Target: tetratricopeptide repeat-containing protein, from *Selenomonas ruminantium* (possibly one domain of it).
Target sequence: MNDSKEVAAYFNRGVCYMQMKSYTNALNDFNVAITINPKFANGYLYYMRGNTYGILGDFDKAIVDHKKALEINPNFEEARRSLQADYENMKMRG
Starting binder, the first current lead: MEEEEEELSEEDREIRRELRRRLARVAKRAKRKGNDPLYEAIKALLSEKLSIDVLEEALESFEAIEEAEA

This is the structural model for those sequences.
Amino acid sequence: MNDSKEVAAYFNRGVCYMQMKSYTNALNDFNVAITINPKFANGYLYYMRGNTYGILGDFDKAIVDHKKALEINPNFEEARRSLQADYENMKMRG
Amino acid sequence: MEEEEEELSEEDREIRRELRRRLARVAKRAKRKGNDPLYEAIKALLSEKLSIDVLEEALESFEAIEEAEA
């Protein structure tokens, strides 16, 4: 059984759940994918999980994950922008 | 459908290439609609070496989501 095939399957389904707004199911799939290979797709696993946390309003966890995405891939500009948005969203809560 | 994953023929390589092209088109549509997470997810998948099975699953899933959002 190939780790790349399993990680990709969980990643794909997690993204589908995100698009269906089934955020808890998306988190579960991203968690499994990260457990199998946290570096799959060069930071995109953490980027996607952070986005899910941000949608749910859990900005503390979104920040942690977006930072992890940047640790894996320092050139990941979309993760950097998402991290900035996380901080701004936290400030607006007052 | 295709049971010859053990040996990649030139036909299978072309099928994989076409599936990757279709997936790239889904990514472009996602970006045009402002769905940056889906766009980046597909780009991430296309940066990996993926089997035909994985590409077919991804394409079916993401195209179905697109149609549901219409």
Nothing here is measured in a lab: the structures are computed, and each effect is called from how favorably a structure prediction model rates the interface.

Once the A44R variant is adopted, the binder is predicted to bind the target more loosely. Binder position 44 is in helix 2, where the alanine lies against the target's Y44. With arginine there, the model no longer settles on a docked arrangement, so no new contacts can be read. A likely reason is size: a long, charged side chain replaces a very small one at a close contact. The current lead keeps A44.

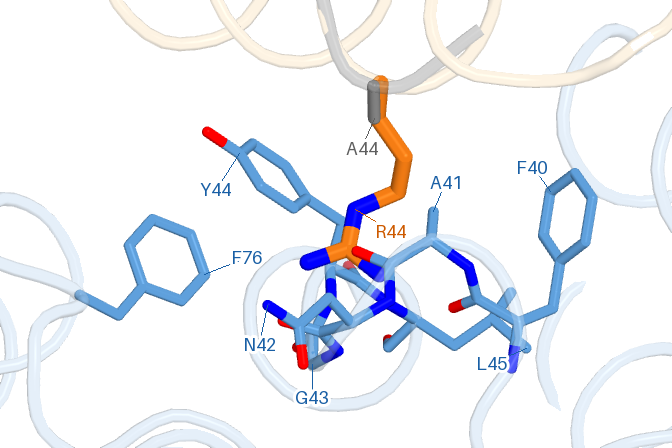
A44R in close-up, the variant laid onto the earlier design's pose, with the old side chain gray, the new one orange and target residues, including F40, A41, Y44 and F76, in blue. Throughout, dashed lines are the polar contacts of just the one model drawn; the description keeps to bonds found in a majority of the models.

log: mut=P37M vs ref=the current lead -> better (predicted). Position 37 is at the start of binder helix 2. The proline there only grazes the target's M48, whereas the methionine rests against both M18 and M48 of the target. The gain probably comes from a longer, flexible, nonpolar side chain meeting two target methionines. M37 is carried forward into the current lead.

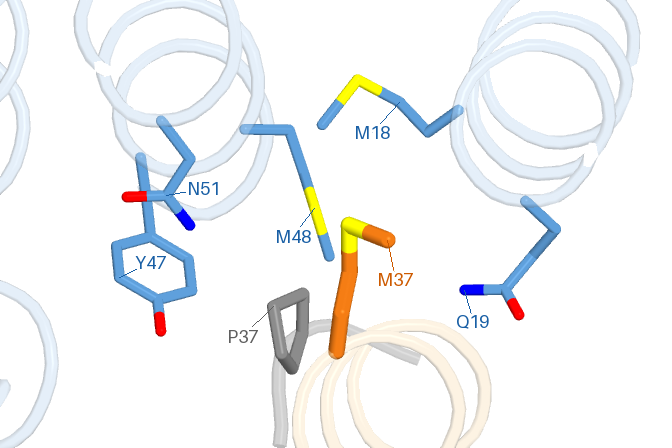
P37M in close-up, with M18, Q19, Y47, M48 and N51 of the target.

Predicted affinity of the binder for the target following K43M, with the current lead as reference, is maintained. Position 43 is in binder helix 2, and neither the lysine nor the methionine makes a steady contact with the target. That fits the result: a side chain that touches little has little to lose, even when its charge is removed. The substitution is not carried forward, and K43 stays.

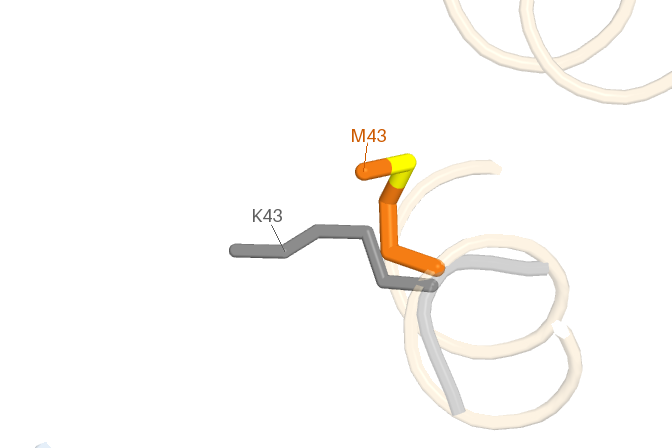
K43M in close-up; no target residue is near enough to be drawn.

N35E/A41I/F62I vs. the current lead (predicted binding): a large advantage to the current lead. In that lead, N35, in the loop before helix 2, hydrogen-bonds to the target's Q19. A41 in helix 2 sits against the target's F11 and V15, and F62 in helix 3 covers N12, V15 and C16. The triple mutant has no dependable docked arrangement, so the fate of these contacts is unknown. A bulkier residue at 41 and the loss of the ring at 62 may both hurt, but the substitutions arrive together and none can be blamed alone. All three are dropped.

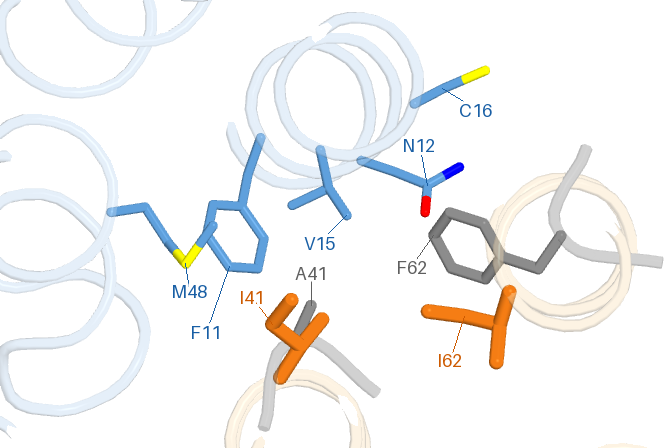
A41I and F62I in close-up, with F11, N12, V15, C16 and M48 of the target.

Relative to the current lead, A41L/A44S/E48Y/E57D seems to strongly disfavor complex formation with the target, by prediction. Before the change, binder A41 lies against the target's F11 and V15, and binder A44 against its F11 and Y44. E48, in the loop after helix 2, contacts the target's F40 and A41, and its side chain hydrogen-bonds to the backbone of that A41. E57 in helix 3 merely brushes the target's A9. The mutant gives no reliable docking to compare. Tyrosine cannot keep the carboxylate of E48, which may matter, but four substitutions at once leave the cause open. The current lead stands.

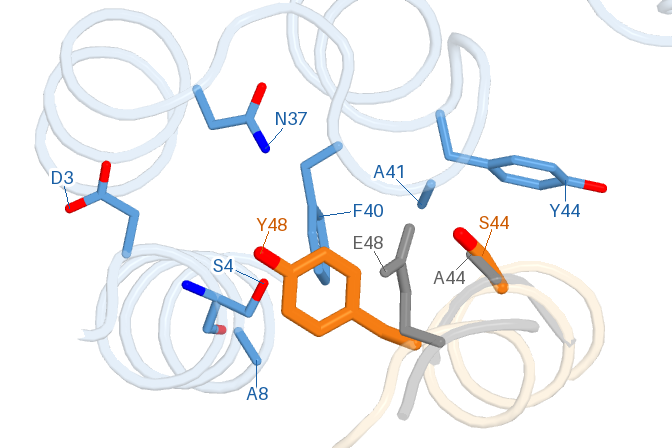
E48Y and A44S in close-up, the variant laid onto the earlier design's pose, with D3, S4, A8, N37, F40, A41 and Y44 of the target.

Once the M37F/E40Y/L50R variant is adopted, the binder is predicted to bind the target much more loosely. The methionine at 37 contacts the target's M18 and M48. E40, also in helix 2, hydrogen-bonds to the target's Y44 and lies against it, but sits close to E78, which carries the same charge. L50, in the loop between helices 2 and 3, just grazes the target's A8. Removing the E40 charge might be expected to ease that repulsion, yet the mutant loses any trustworthy docked arrangement. The contacts do not show which substitution is responsible, and none is kept.

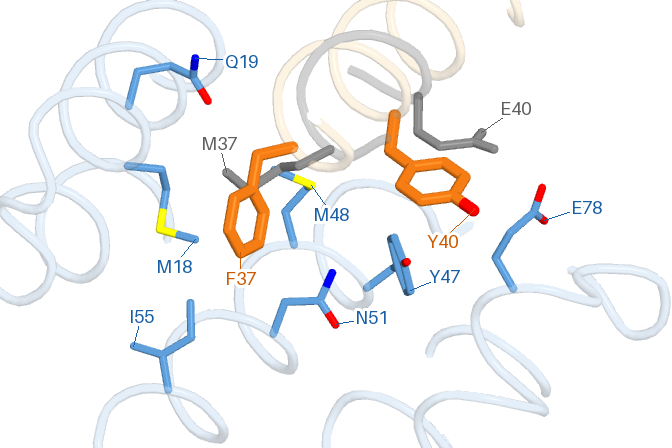
M37F and E40Y in close-up, with M18, Q19, Y47, M48, N51, I55 and E78 of the target.

log: mut=L45K vs ref=the current lead -> far worse (predicted). L45 is in binder helix 2, with its side chain against the target's F11 and N12. After the swap, no docked arrangement can be trusted. This substitution stands alone, so the effect belongs to it: a positive charge probably pays a high price where a greasy side chain had been resting on a phenylalanine. L45 stays in the current lead.

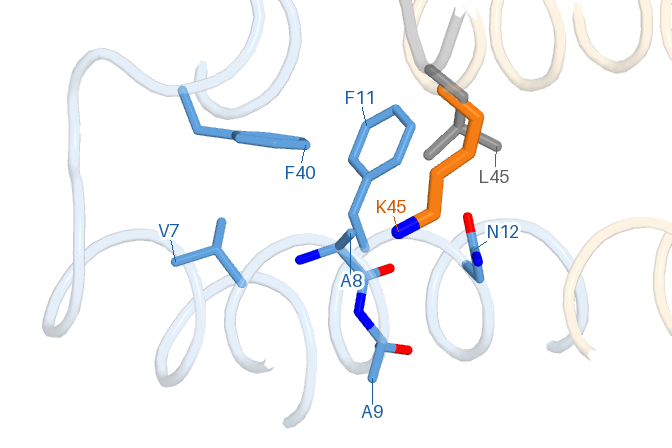
L45K in close-up, the variant laid onto the earlier design's pose, with V7, A8, A9, F11, N12 and F40 of the target.

Predicted affinity of the binder for the target following A44G, with the current lead as reference, increases greatly. Binder A44 touches the target's F11 and Y44; G44 only skims A41 and Y44. Nearby, binder A41 trades the target's F11 for M48, and binder K43 now lies against the target's Y44. Position 44 itself makes less contact, so the benefit is probably one of room, with the smallest residue letting the neighbors resettle. G44 is carried forward.

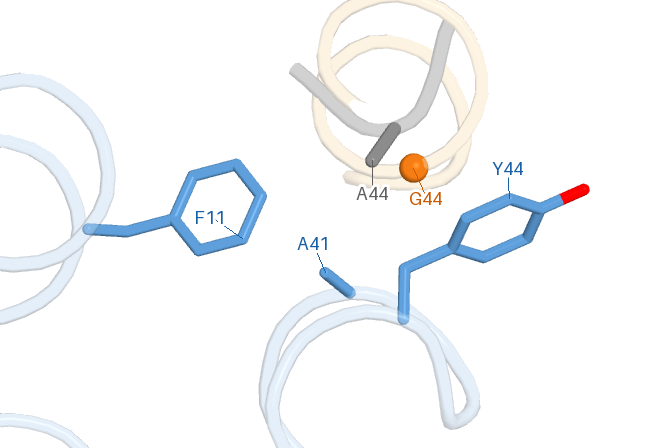
A44G in close-up, with F11, A41 and Y44 of the target.

L38I vs. the current lead (predicted binding): advantage to the variant. Position 38 is near the start of binder helix 2, and both leucine and isoleucine there make only glancing contact with the target's V15 and Q19. Elsewhere, binder A41 returns from the target's M48 to F11, while binder F62 gives up C16. Contacts are both won and lost, and they do not explain the gain. I38 is carried forward all the same.

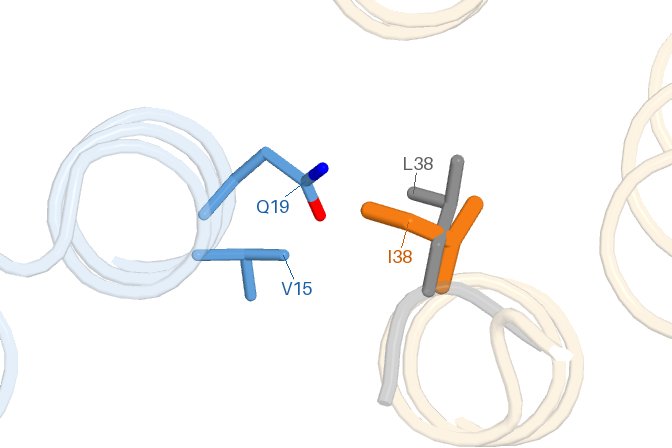
L38I in close-up, with V15 and Q19 of the target.

Relative to the current lead, E40W seems to disfavor complex formation with the target, by prediction. E40 contacts the target's Y44, Y47 and E78, the last despite their matching charges. W40 keeps all three neighbors, adds F76 and removes the charge clash, so a contact tally would point the other way. The contacts do not explain the loss; the sheer size of tryptophan may be a cost they fail to show. E40 stays.

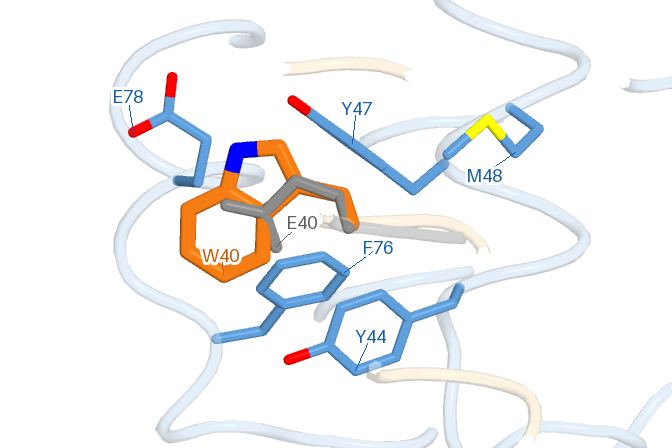
E40W in close-up, with Y44, Y47, M48, F76 and E78 of the target.

Once the E40F/A58S/I65L variant is adopted, the binder is predicted to bind the target more tightly. F40 touches the same target residues as E40 did, Y44, Y47 and E78, but without a negative charge beside E78. In helix 3, A58 only brushes the target's N12, while S58 hydrogen-bonds to it. L65, also in helix 3, covers C16 and Q19 just as I65 did. An aromatic ring beside two tyrosines and a new hydrogen bond are both plausible helpers, though the mutant cannot separate them. All three substitutions enter the current lead.

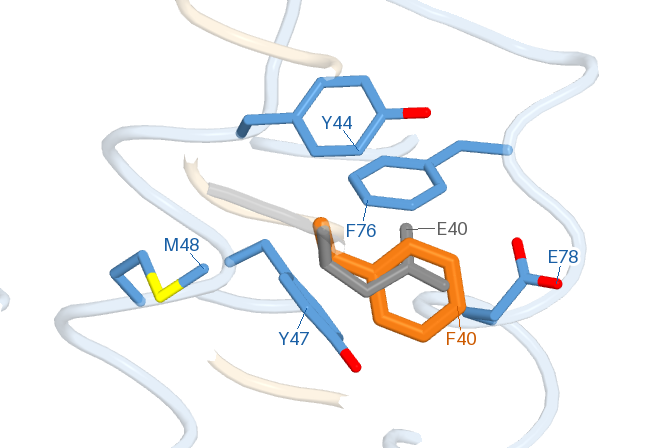
E40F in close-up, with Y44, Y47, M48, F76 and E78 of the target.

log: mut=K43E/G44K/L45M vs ref=the current lead -> far worse (predicted). All three positions are neighbors in binder helix 2. E43 loses the contact K43 had with the target's Y44. K44 lies against the target's A41 and Y44, which G44 only skimmed. M45 stays on the target's F11 but exchanges F40 for N12. Binder I38 gains Q19, while binder F40 loses both Y47 and E78. Putting a long side chain where glycine had been may push the helix out of place, but the blame remains shared. None is carried forward.

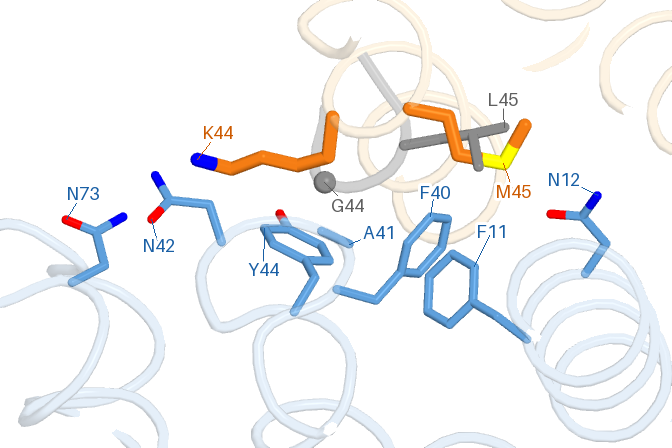
L45M and G44K in close-up, with F11, N12, F40, A41, N42, Y44 and N73 of the target.

Predicted affinity of the binder for the target following F40V/G44A/E57D/F62M, with the current lead as reference, decreases greatly. V40 holds on to the target's Y44 and Y47 but not E78. A44 leans on the target's F11 and Y44 again. D57, one carbon shorter than E57, loses the salt bridge to the target's K5. M62 still covers N12 and V15, and binder L45 drops its contact with the target's F40. Two aromatic rings disappear from the binder's face at once, which may weaken it, but no single substitution is isolated. The current lead is unchanged.

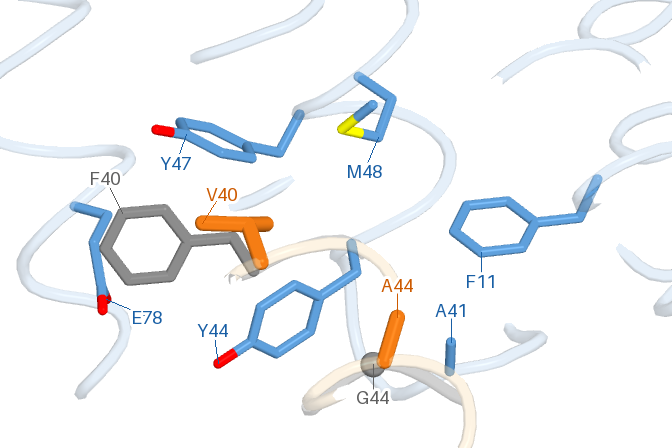
F40V and G44A in close-up, with F11, A41, Y44, Y47, M48 and E78 of the target.

L65I vs. the current lead (predicted binding): a tie. Position 65 is in binder helix 3, and isoleucine covers the target's C16 and Q19 just as leucine does. The two side chains are equal in size and equally nonpolar, which probably explains the result. L65 stays in the current lead.

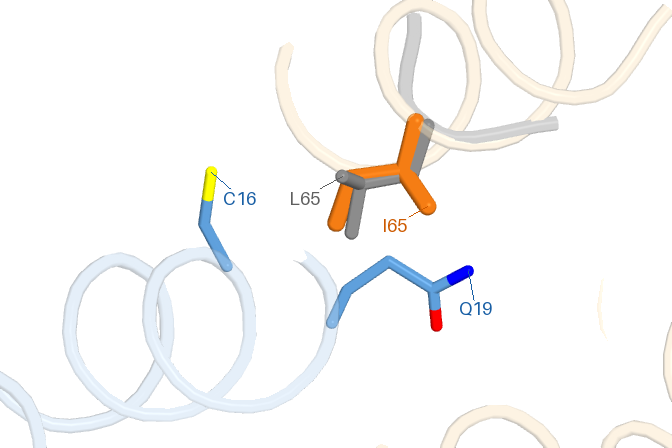
L65I in close-up, with C16 and Q19 of the target.

Relative to the current lead, A41L/L45Y/V54W seems to strongly disfavor complex formation with the target, by prediction. L41 keeps the target's F11 and V15 and adds Y44. Y45 keeps F11, loses F40 and hydrogen-bonds to N12. In helix 3, W54 leaves the target's K5 for S4, A8 and F40. Binder M37, E57 and F62 each pick up a contact, with V15, A9 and C16 in turn, but binder F40 loses Y47 and E78, and binder K43 loses Y44. All three substitutions add bulk, which may shift the helices and cost the contacts around F40. Their separate shares are unknown, and all are dropped.

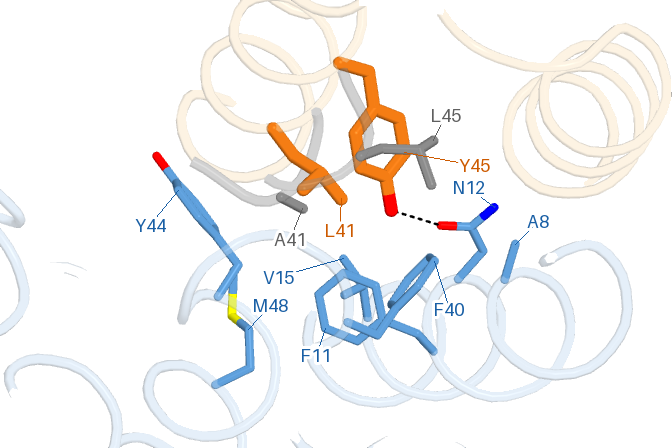
L45Y and A41L in close-up, with A8, F11, N12, V15, F40, Y44 and M48 of the target.

Once the M37T/L45I/E57D/S61I variant is adopted, the binder is predicted to bind the target more tightly. T37 keeps the target's M18 and Q19 but gives up M48. I45 stays against F11 and F40, as L45 did. D57 merely brushes K5, where E57 made a salt bridge, and I61 in helix 3 grazes N12 and C16, where S61 had no steady contact. Binder F40 gains the target's F76 and I38 gains Q19, while N35 loses its hydrogen bond to Q19 and F62 loses V15. Binder D36 also ends up near E78, with matching charge. The extra aromatic contact at F40 may help, but the gain cannot be assigned to one substitution. All four are carried forward.

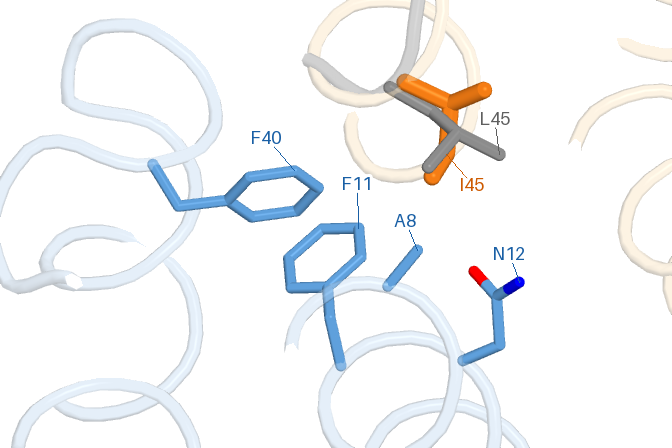
L45I in close-up, with A8, F11, N12 and F40 of the target.

log: mut=F40Y/A41K/S47A/L65F vs ref=the current lead -> far worse (predicted). Beforehand, binder F40 touches the target's Y44, Y47, F76 and E78, A41 touches F11 and V15, and L65 covers C16 and Q19. The side chain of S47, late in helix 2, hydrogen-bonds to the backbone of the target's A41. The mutant yields no dependable docking. Alanine cannot make the S47 hydrogen bond, and lysine brings a charge toward F11 and V15; either may contribute, but the four are not separated. None is kept.

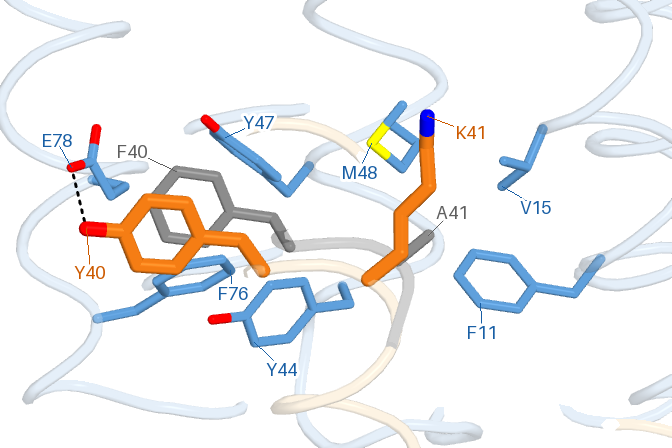
F40Y and A41K in close-up, with F11, V15, Y44, Y47, M48, F76 and E78 of the target.

The best design is therefore the M37T/L45I/E57D/S61I mutant, predicted to bind far better than the starting binder.
Final binder: MEEEEEELSEEDREIRRELRRRLARVAKRAKRKGNDTIYFAIKGILSEKLSIDVLEDSLEIFEALEEAEA

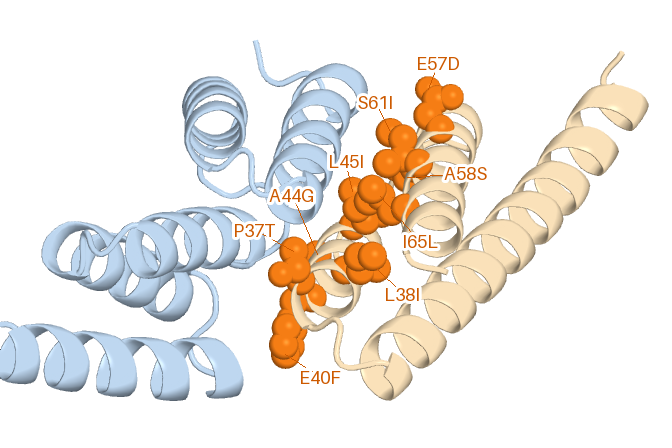
The whole final complex, with the target pale blue, the binder pale orange and the side chains that differ from the start shown as orange spheres.

What this target wants, as far as the predictions go, is a mostly nonpolar helix 2 that comes in close, supported by helix 3. Position 45 favors leucine or isoleucine against the target's F11 and F40. Lysine alone is badly penalized there, and methionine and tyrosine appear only in losing combinations. Position 44 favors glycine: alanine is predicted to be clearly poorer, arginine worse still, and serine and lysine fare badly in company. Alanine at 41 outlasts isoleucine, leucine and lysine, though none of these is tested alone.

Position 40 favors phenylalanine among the target's Y44, Y47 and F76, with the caveat that it arrives alongside two other substitutions. Tryptophan alone loses to the original glutamate, and tyrosine and valine occur only in losing groups. At 37, methionine clearly improves on proline, and threonine also serves within a winning group. Isoleucine is preferred at 38, for reasons the contacts leave unclear.

On helix 3, F62 is worth keeping, since isoleucine and methionine appear there only in losing sets. Position 65 accepts leucine or isoleucine equally. A few polar contacts complete the interface: D53 with the target's K5, S58 with N12, and S47 and E48 with the backbone of the target's A41. D53 is never varied, so its importance is untested. The E57 salt bridge and the N35 hydrogen bond look dispensable, as the best design does without both. The predictions advise most strongly against a positive charge at 45 and a large side chain at 44; added bulk at 41 is a more tentative warning.